Designing a minibinder for a bacterial nucleic acid-binding protein

This site asks a binder to settle against a surface crowded with lysines and arginines, with a few hydrophobic side chains among them. Charged groups are comfortable in water, so a binder must repay the cost of covering them while also fitting their greasy neighbours.

The target is a bacterial nucleic acid-binding protein: MSRPIVLDSGPLGMVTNPKAKGVPLDCQFWLKTLLRRGERVAIPEIADYEVRRELLRAGLLRSLHRLDNLKQTLEYIPIQTETMLLAASLWAEARQTGQPTADAKALDGDVILSAQVRLLCDDNTEAIVATTNLAHLSRFINAFNWQSID

The starting design is a 64-residue minibinder: MKEEKILEFLEFLLEDFENEIEFALQYLKNNYNPDGQEEAIKLIKEIYKDFFEDIEEVLKLLEK

The two are predicted to dock like this:
Amino acid sequence: MSRPIVLDSGPLGMVTNPKAKGVPLDCQFWLKTLLRRGERVAIPEIADYEVRRELLRAGLLRSLHRLDNLKQTLEYIPIQTETMLLAASLWAEARQTGQPTADAKALDGDVILSAQVRLLCDDNTEAIVATTNLAHLSRFINAFNWQSID
Amino acid sequence: MKEEKILEFLEFLLEDFENEIEFALQYLKNNYNPDGQEEAIKLIKEIYKDFFEDIEEVLKLLEK
Repeated sequence: MSRPIVLDSGPLGMVTNPKAKGVPLDCQFWLKTLLRRGERVAIPEIADYEVRRELLRAGLLRSLHRLDNLKQTLEYIPIQTETMLLAASLWAEARQTGQPTADAKALDGDVILSAQVRLLCDDNTEAIVATTNLAHLSRFINAFNWQSID
Repeated sequence: MKEEKILEFLEFLLEDFENEIEFALQYLKNNYNPDGQEEAIKLIKEIYKDFFEDIEEVLKLLEK
């Protein structure tokens, strides 16, 4: 079974931007190329929420439509009670080891995403995360800058 | 961008444009009144502007 590629909110935001130029447009082409090759790509619910709340706040009709289309065509990873229980454990562990992030709210998003991804993984399945910022995710999960994922 | 990818990129831009126009037409069908018509015109103009700008950028690569 091929590994699923899970989109963090950074790449998800870029692929939903209809006015994309440069890097965000390259990200959209990158996603299309992955899908043409039969790669598995998934949206974690936390990333959907983080992108969607900003799109709703700004009234961005085209972006919302793109996000809804992606939700219909890509794999979708829901948040469940088990997700939140694991996220709480990861959060507490990060605070106990003396490696807290500078922003407690940023840690919330990181551990929820990490929990969603870890619950996909078993002995025979390993997911990878496409992100724009490795710093906070790499300690929890197998994360890469999206540009390095072929 | 390499030459073999320029054609793929242009095809991607065309597919994206077609999807965007389909959205705007569906919006117009679902909101067929003066306010909805005005919004649909705005959407279509934005879609054309964005597509034109993207195509021009890619064409610069062919001119070099």

All structures and changes in binding described here come from computation, not from experiment. The binder meets the target with two helices. Each mutant carries one or more swaps in the binder and is compared with the baseline, the best design so far.

1. According to the prediction, the F23Q mutant binds the target worse than the baseline. On helix 1, F23 lies against target residues L61, R62 and H65. Glutamine gives up those contacts and only grazes the target's N69. A broad aromatic face probably suits this patch, where it can cover both a leucine and the hydrocarbon stem of an arginine. F23 stays.

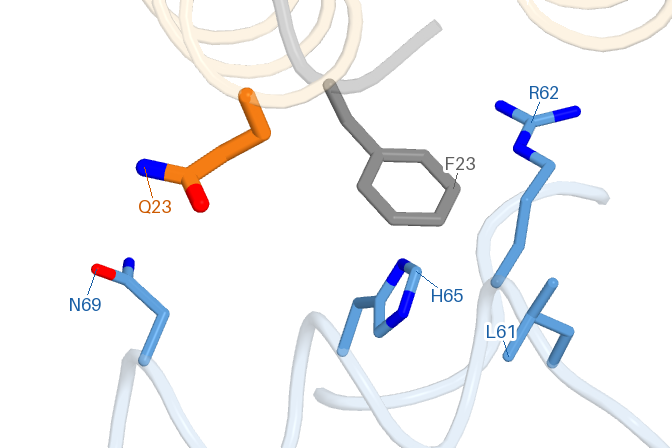
F23Q near target residues L61, R62, H65 and N69, with the old side chain in gray, the new one in orange and the target's residues in blue. Dashes in these pictures mark polar contacts in a single prediction; the text counts only contacts that most of the models share.

2. Let's talk about E20I with L43A. The pair is predicted to hurt binding badly. In the baseline, E20 on helix 1 forms salt bridges with the target's R62 and R66, while L43 on helix 2 rests against R62. The mutant yields no reliable model of the complex. Removing charge pairing and hydrophobic cover from the same arginine may be too much, though neither swap can be blamed individually.

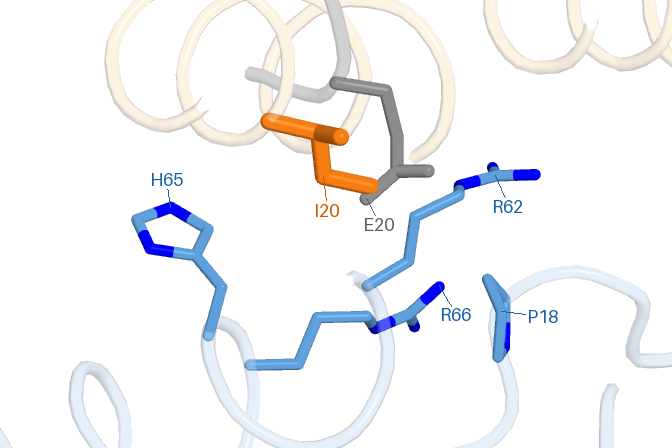
E20I with target residues P18, R62, H65 and R66.

3. Should Y27N and E53R be adopted, the target is expected to be held far more weakly. Y27 on helix 1 covers the target's L61, and E53 on helix 2 pairs with the target's K21. The mutant cannot be placed with confidence. Asparagine offers little hydrophobic surface and arginine would face a like charge, so either could contribute. Both swaps are dropped.

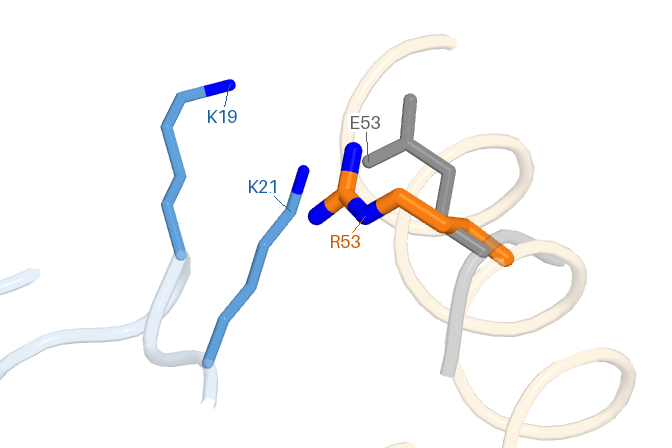
E53R with target residues K19 and K21.

4. In the E39I mutant, predicted recognition of the target is about equal to that of the baseline. E39 on helix 2 leans on the target's L61, yet the greasier isoleucine hardly reaches it. Elsewhere, binder I47 picks up target R62 and binder F12 loses target L25. Extra hydrophobicity seems to buy little without close contact, and E39 remains.

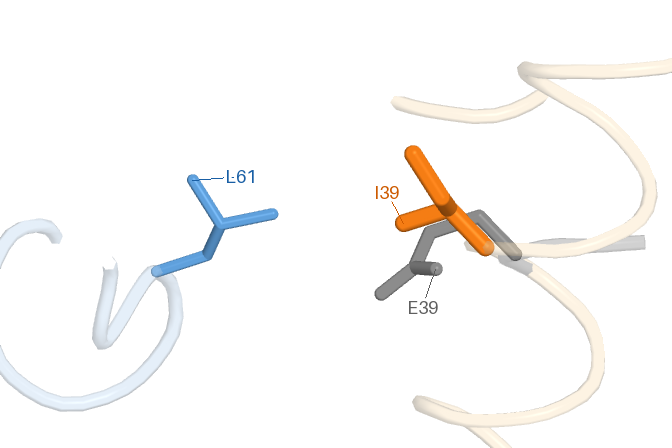
E39I beside target residue L61.

5. The D16Q mutant should bind the target about as well as the baseline. On helix 1, the salt bridge from D16 to the target's R66 becomes a hydrogen bond to the same arginine, and binder D50 gains a salt bridge with target K19. A neutral polar group appears to be an adequate substitute here, but with no advantage, the baseline stands.

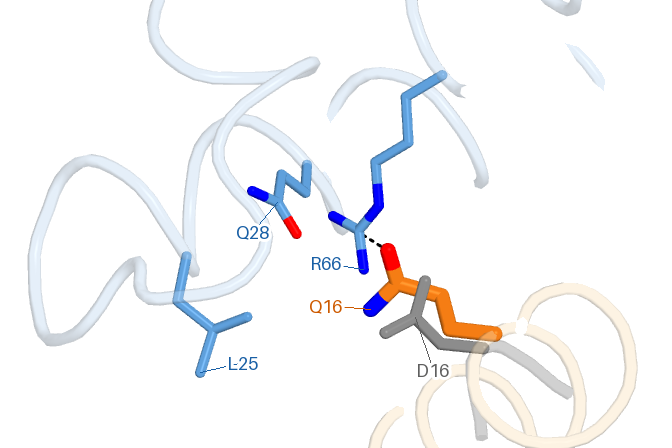
D16Q with target residues L25, Q28 and R66.

6. With F9R, the complex is predicted to form more readily. F9 on helix 1 sits against the target's L25 and F29. Arginine keeps the F29 contact and adds a salt bridge to target D26, plausibly because it combines a greasy stem with a charged tip. The neighbours adjust: binder L13 meets F29, E8 leaves F29 to hydrogen-bond with target T33, and F12 trades target L25 and Q28 for R36. This mutant becomes the baseline.

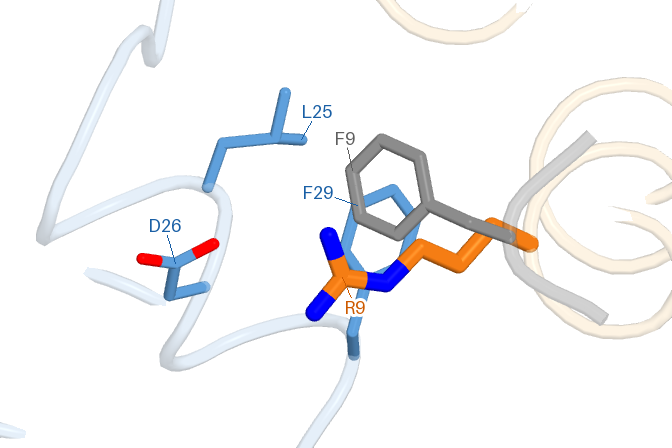
F9R with target residues L25, D26 and F29.

7. According to the prediction, the mutant combining D16F and Y27V binds far worse than the new baseline. Binder D16 now pairs with target K32, and Y27 still covers target L61. No dependable bound structure emerges. Phenylalanine cannot offer the polar interactions of aspartate or glutamine, and valine may be too short to replace the ring, but their effects cannot be separated.

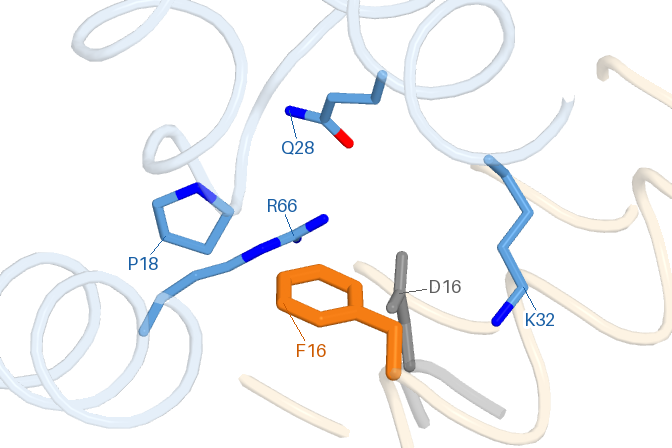
D16F with target residues P18, Q28, K32 and R66.

8. Next come E15Y and I47H, which together are predicted to weaken binding severely. In the baseline, E15 on helix 1 forms a salt bridge with the target's R36, and I47 on helix 2 touches the target's R62. The mutant's position on the target is uncertain, so its contacts cannot be read. The lost charge or an awkward ring beside R62 could be responsible.

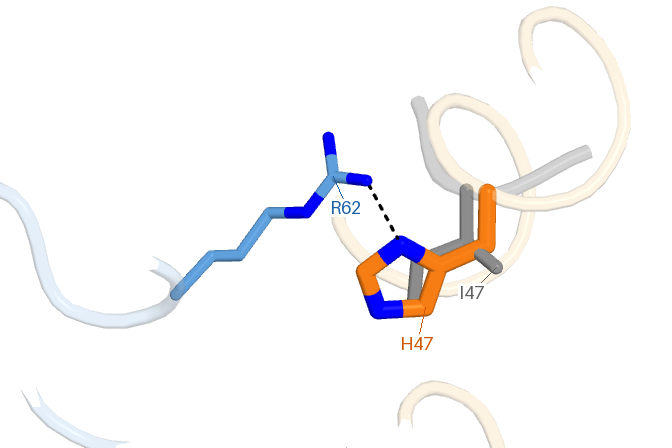
I47H beside target residue R62.

9. If E8M and I47Y are adopted, the modelled hold on the target is far weaker. Binder E8 hydrogen-bonds to target T33 and pairs with target R36, and methionine is poorly equipped for either job. Tyrosine puts a larger side chain where I47 meets target R62. Again there is no trustworthy complex. Both mutants with a ring at position 47 fare badly, which hints at crowding, but each also removes an acid.

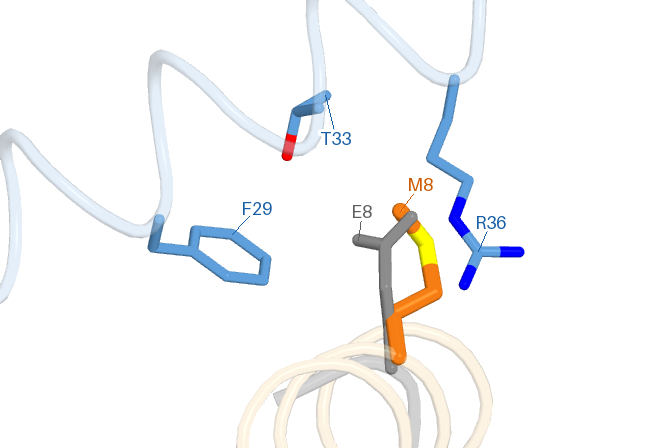
E8M with target residues F29, T33 and R36.

10. In the mutant carrying E8Y and F12S, predicted recognition is poorer than in the baseline. Y8 still lies against target R36 but loses the salt bridge and the hydrogen bond to T33. F12 spans target F29, K32, T33 and R36, whereas serine reaches only F29. Binder E15 gains a salt bridge to K32, and Y27 slips off target L61. Lost coverage and lost polar contacts may both matter, and neither swap is kept.

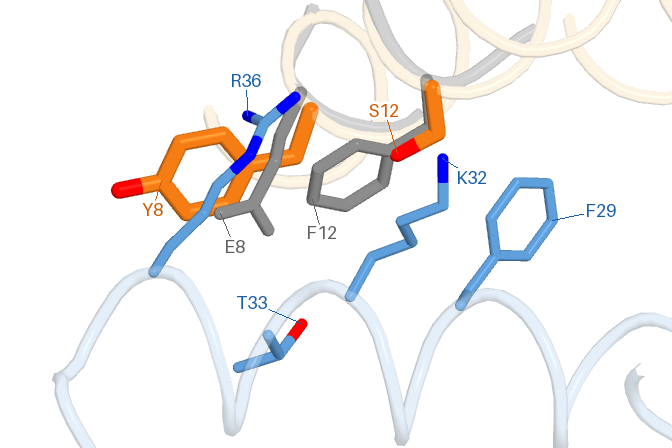
F12S and E8Y with target residues F29, K32, T33 and R36.

11. The Y27F mutant should bind about as tightly as the baseline. The swap removes only a hydroxyl group, and the remaining ring brushes the target's L61 more lightly than tyrosine does. The hydroxyl therefore seems dispensable. The earlier asparagine and valine mutants suggest that the ring may matter, although each carries a second swap. Y27 is retained.

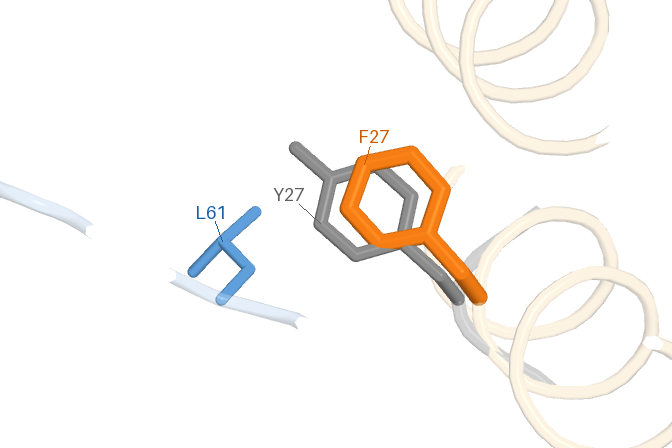
Y27F beside target residue L61.

12. Upon swapping in E20P and E46K, the complex is predicted to form far less readily. Binder E20 pairs with target R62 and R66, and E46 on helix 2 also pairs with R62. The mutant has no convincing bound arrangement. Proline removes an acid and tends to disrupt a helix, while lysine brings positive charge toward an arginine. Either is a plausible cause.

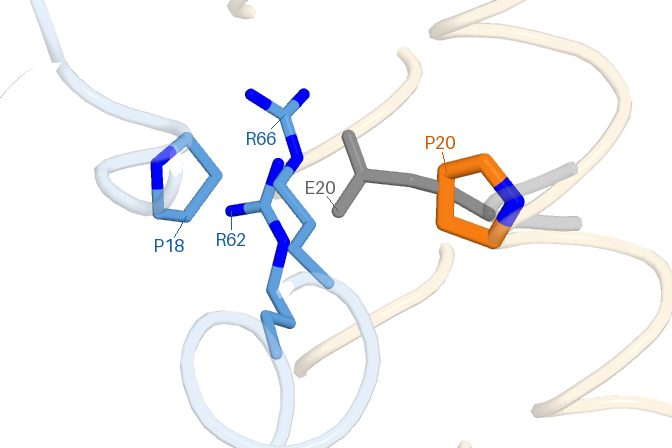
E20P with target residues P18, R62 and R66, with the mutant laid onto the earlier design's pose.

13. According to the prediction, the mutant with I47T and D54Q binds far better than the baseline. Both swaps lie on helix 2. Threonine keeps only a glancing contact with target R62. D54 forms a salt bridge with target K21, whereas Q54 hydrogen-bonds to the backbone of target loop residues P18 and A20 and rests on L25. Binder D16 also regains target R66, and E39 and D50 settle against target L61 and K19, respectively. Gripping the backbone may anchor the loop better than holding a flexible lysine, though the swaps share the credit. Both enter the baseline.

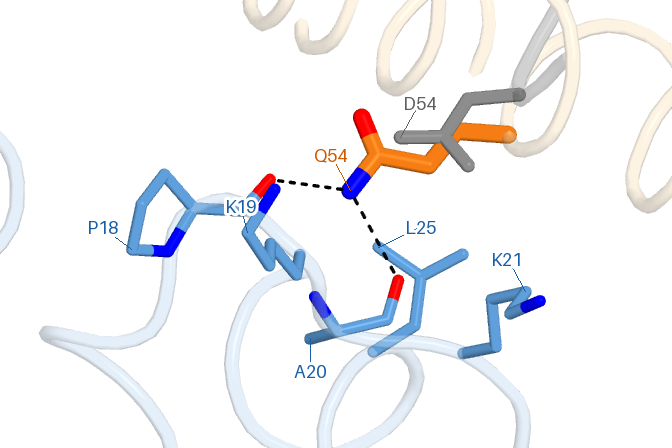
D54Q with target residues P18, K19, A20, K21 and L25.

14. Now consider E20P alone. It is predicted to hurt binding greatly. The salt bridges to target R62 and R66 disappear, and proline makes no lasting contact. Binder E46 leans onto R62, but F23, one helical turn from the swap, loses target L61, R62 and H65. That wider damage suggests a disturbed helix on top of the missing charge. E20 stays.

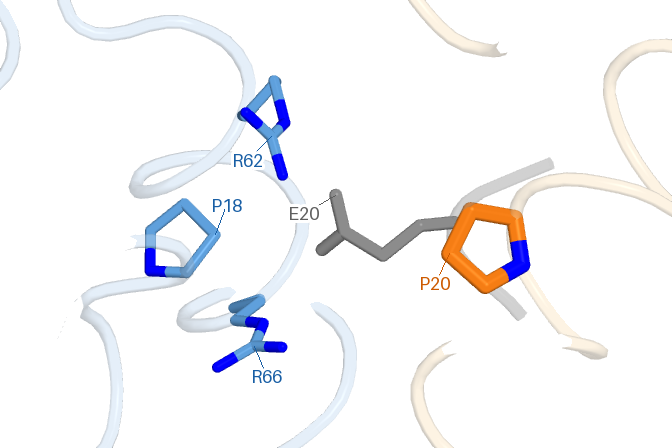
E20P with target residues P18, R62 and R66.

15. Should Q54N be adopted, the target is expected to be held far more weakly. Asparagine has the same amide on a side chain one carbon shorter. It still touches target L25 and hydrogen-bonds to K21, but misses the backbone of P18 and A20. On helix 1, F12 and E15 move from target R36 toward Q28 and K32, respectively, and D16 loses K32. This single swap supports the inference that glutamine's reach matters, and Q54 is kept.

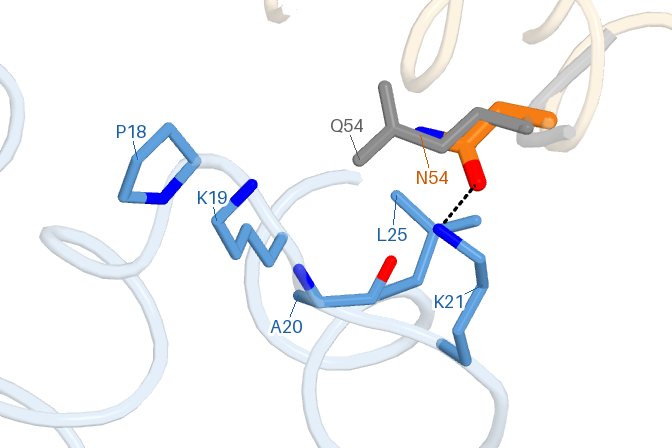
Q54N with target residues P18, K19, A20, K21 and L25.

16. In the mutant with E20D and I21M, predicted recognition roughly equals that of the baseline. The shorter D20 keeps the salt bridge to target R66 but loses R62, while binder D16 presses against R66. Position 21, also on helix 1, has no persistent target contact as either isoleucine or methionine. Keeping an acid at position 20 may be enough, and the baseline is unchanged.

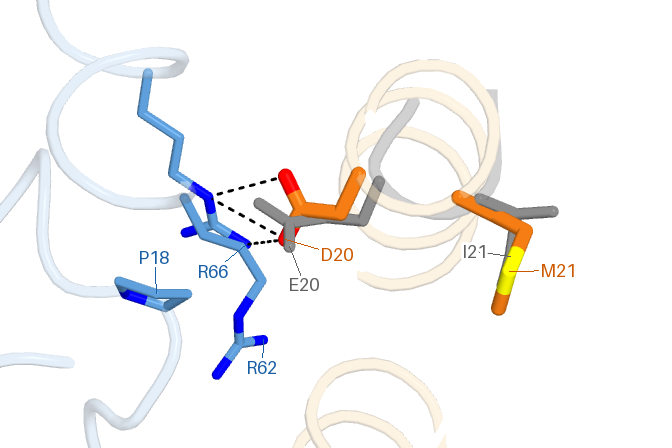
E20D and I21M with target residues P18, R62 and R66.

The best design carries F9R, I47T and D54Q. It is predicted to bind far better than the starting design, and its interface is modelled with confidence.

Its sequence is: MKEEKILERLEFLLEDFENEIEFALQYLKNNYNPDGQEEAIKLIKETYKDFFEQIEEVLKLLEK

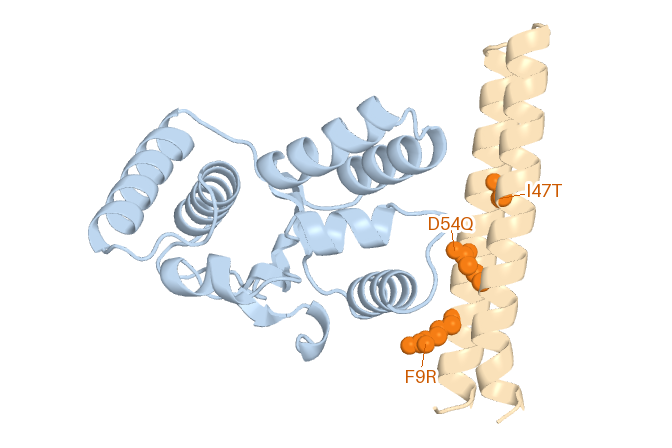
The final complex, with the target in pale blue, the binder in pale orange and the side chains that differ from the start as orange spheres.

For this target, the predictions favor a largely acidic binder face with well-placed aromatic rings. Binder E8, E11 and E15 pair with target R36, and D16 with K32 and R66, although glutamine is tolerated at 16 in the starting design. E20, E46 and D50 surround target R62, and E53 meets K21. Position 20 appears to want an acid, with aspartate an acceptable alternative. F23 is favored over the target's L61, R62 and H65, while F12 covers target F29, K32 and R36. Either tyrosine or phenylalanine serves at 27.

Acid is not the best choice everywhere. The predictions favor arginine at binder position 9, where it reaches target D26 across F29, and glutamine at 54, long enough to meet the backbone of P18 and A20, here accompanied by threonine at 47. They argue against proline at 20, a shorter amide at 54 and glutamine in place of F23. More tentatively, since the evidence comes from paired swaps, they disfavor rings at 47, small side chains at 12 or 27, and positive charges facing the target's K21 or R62.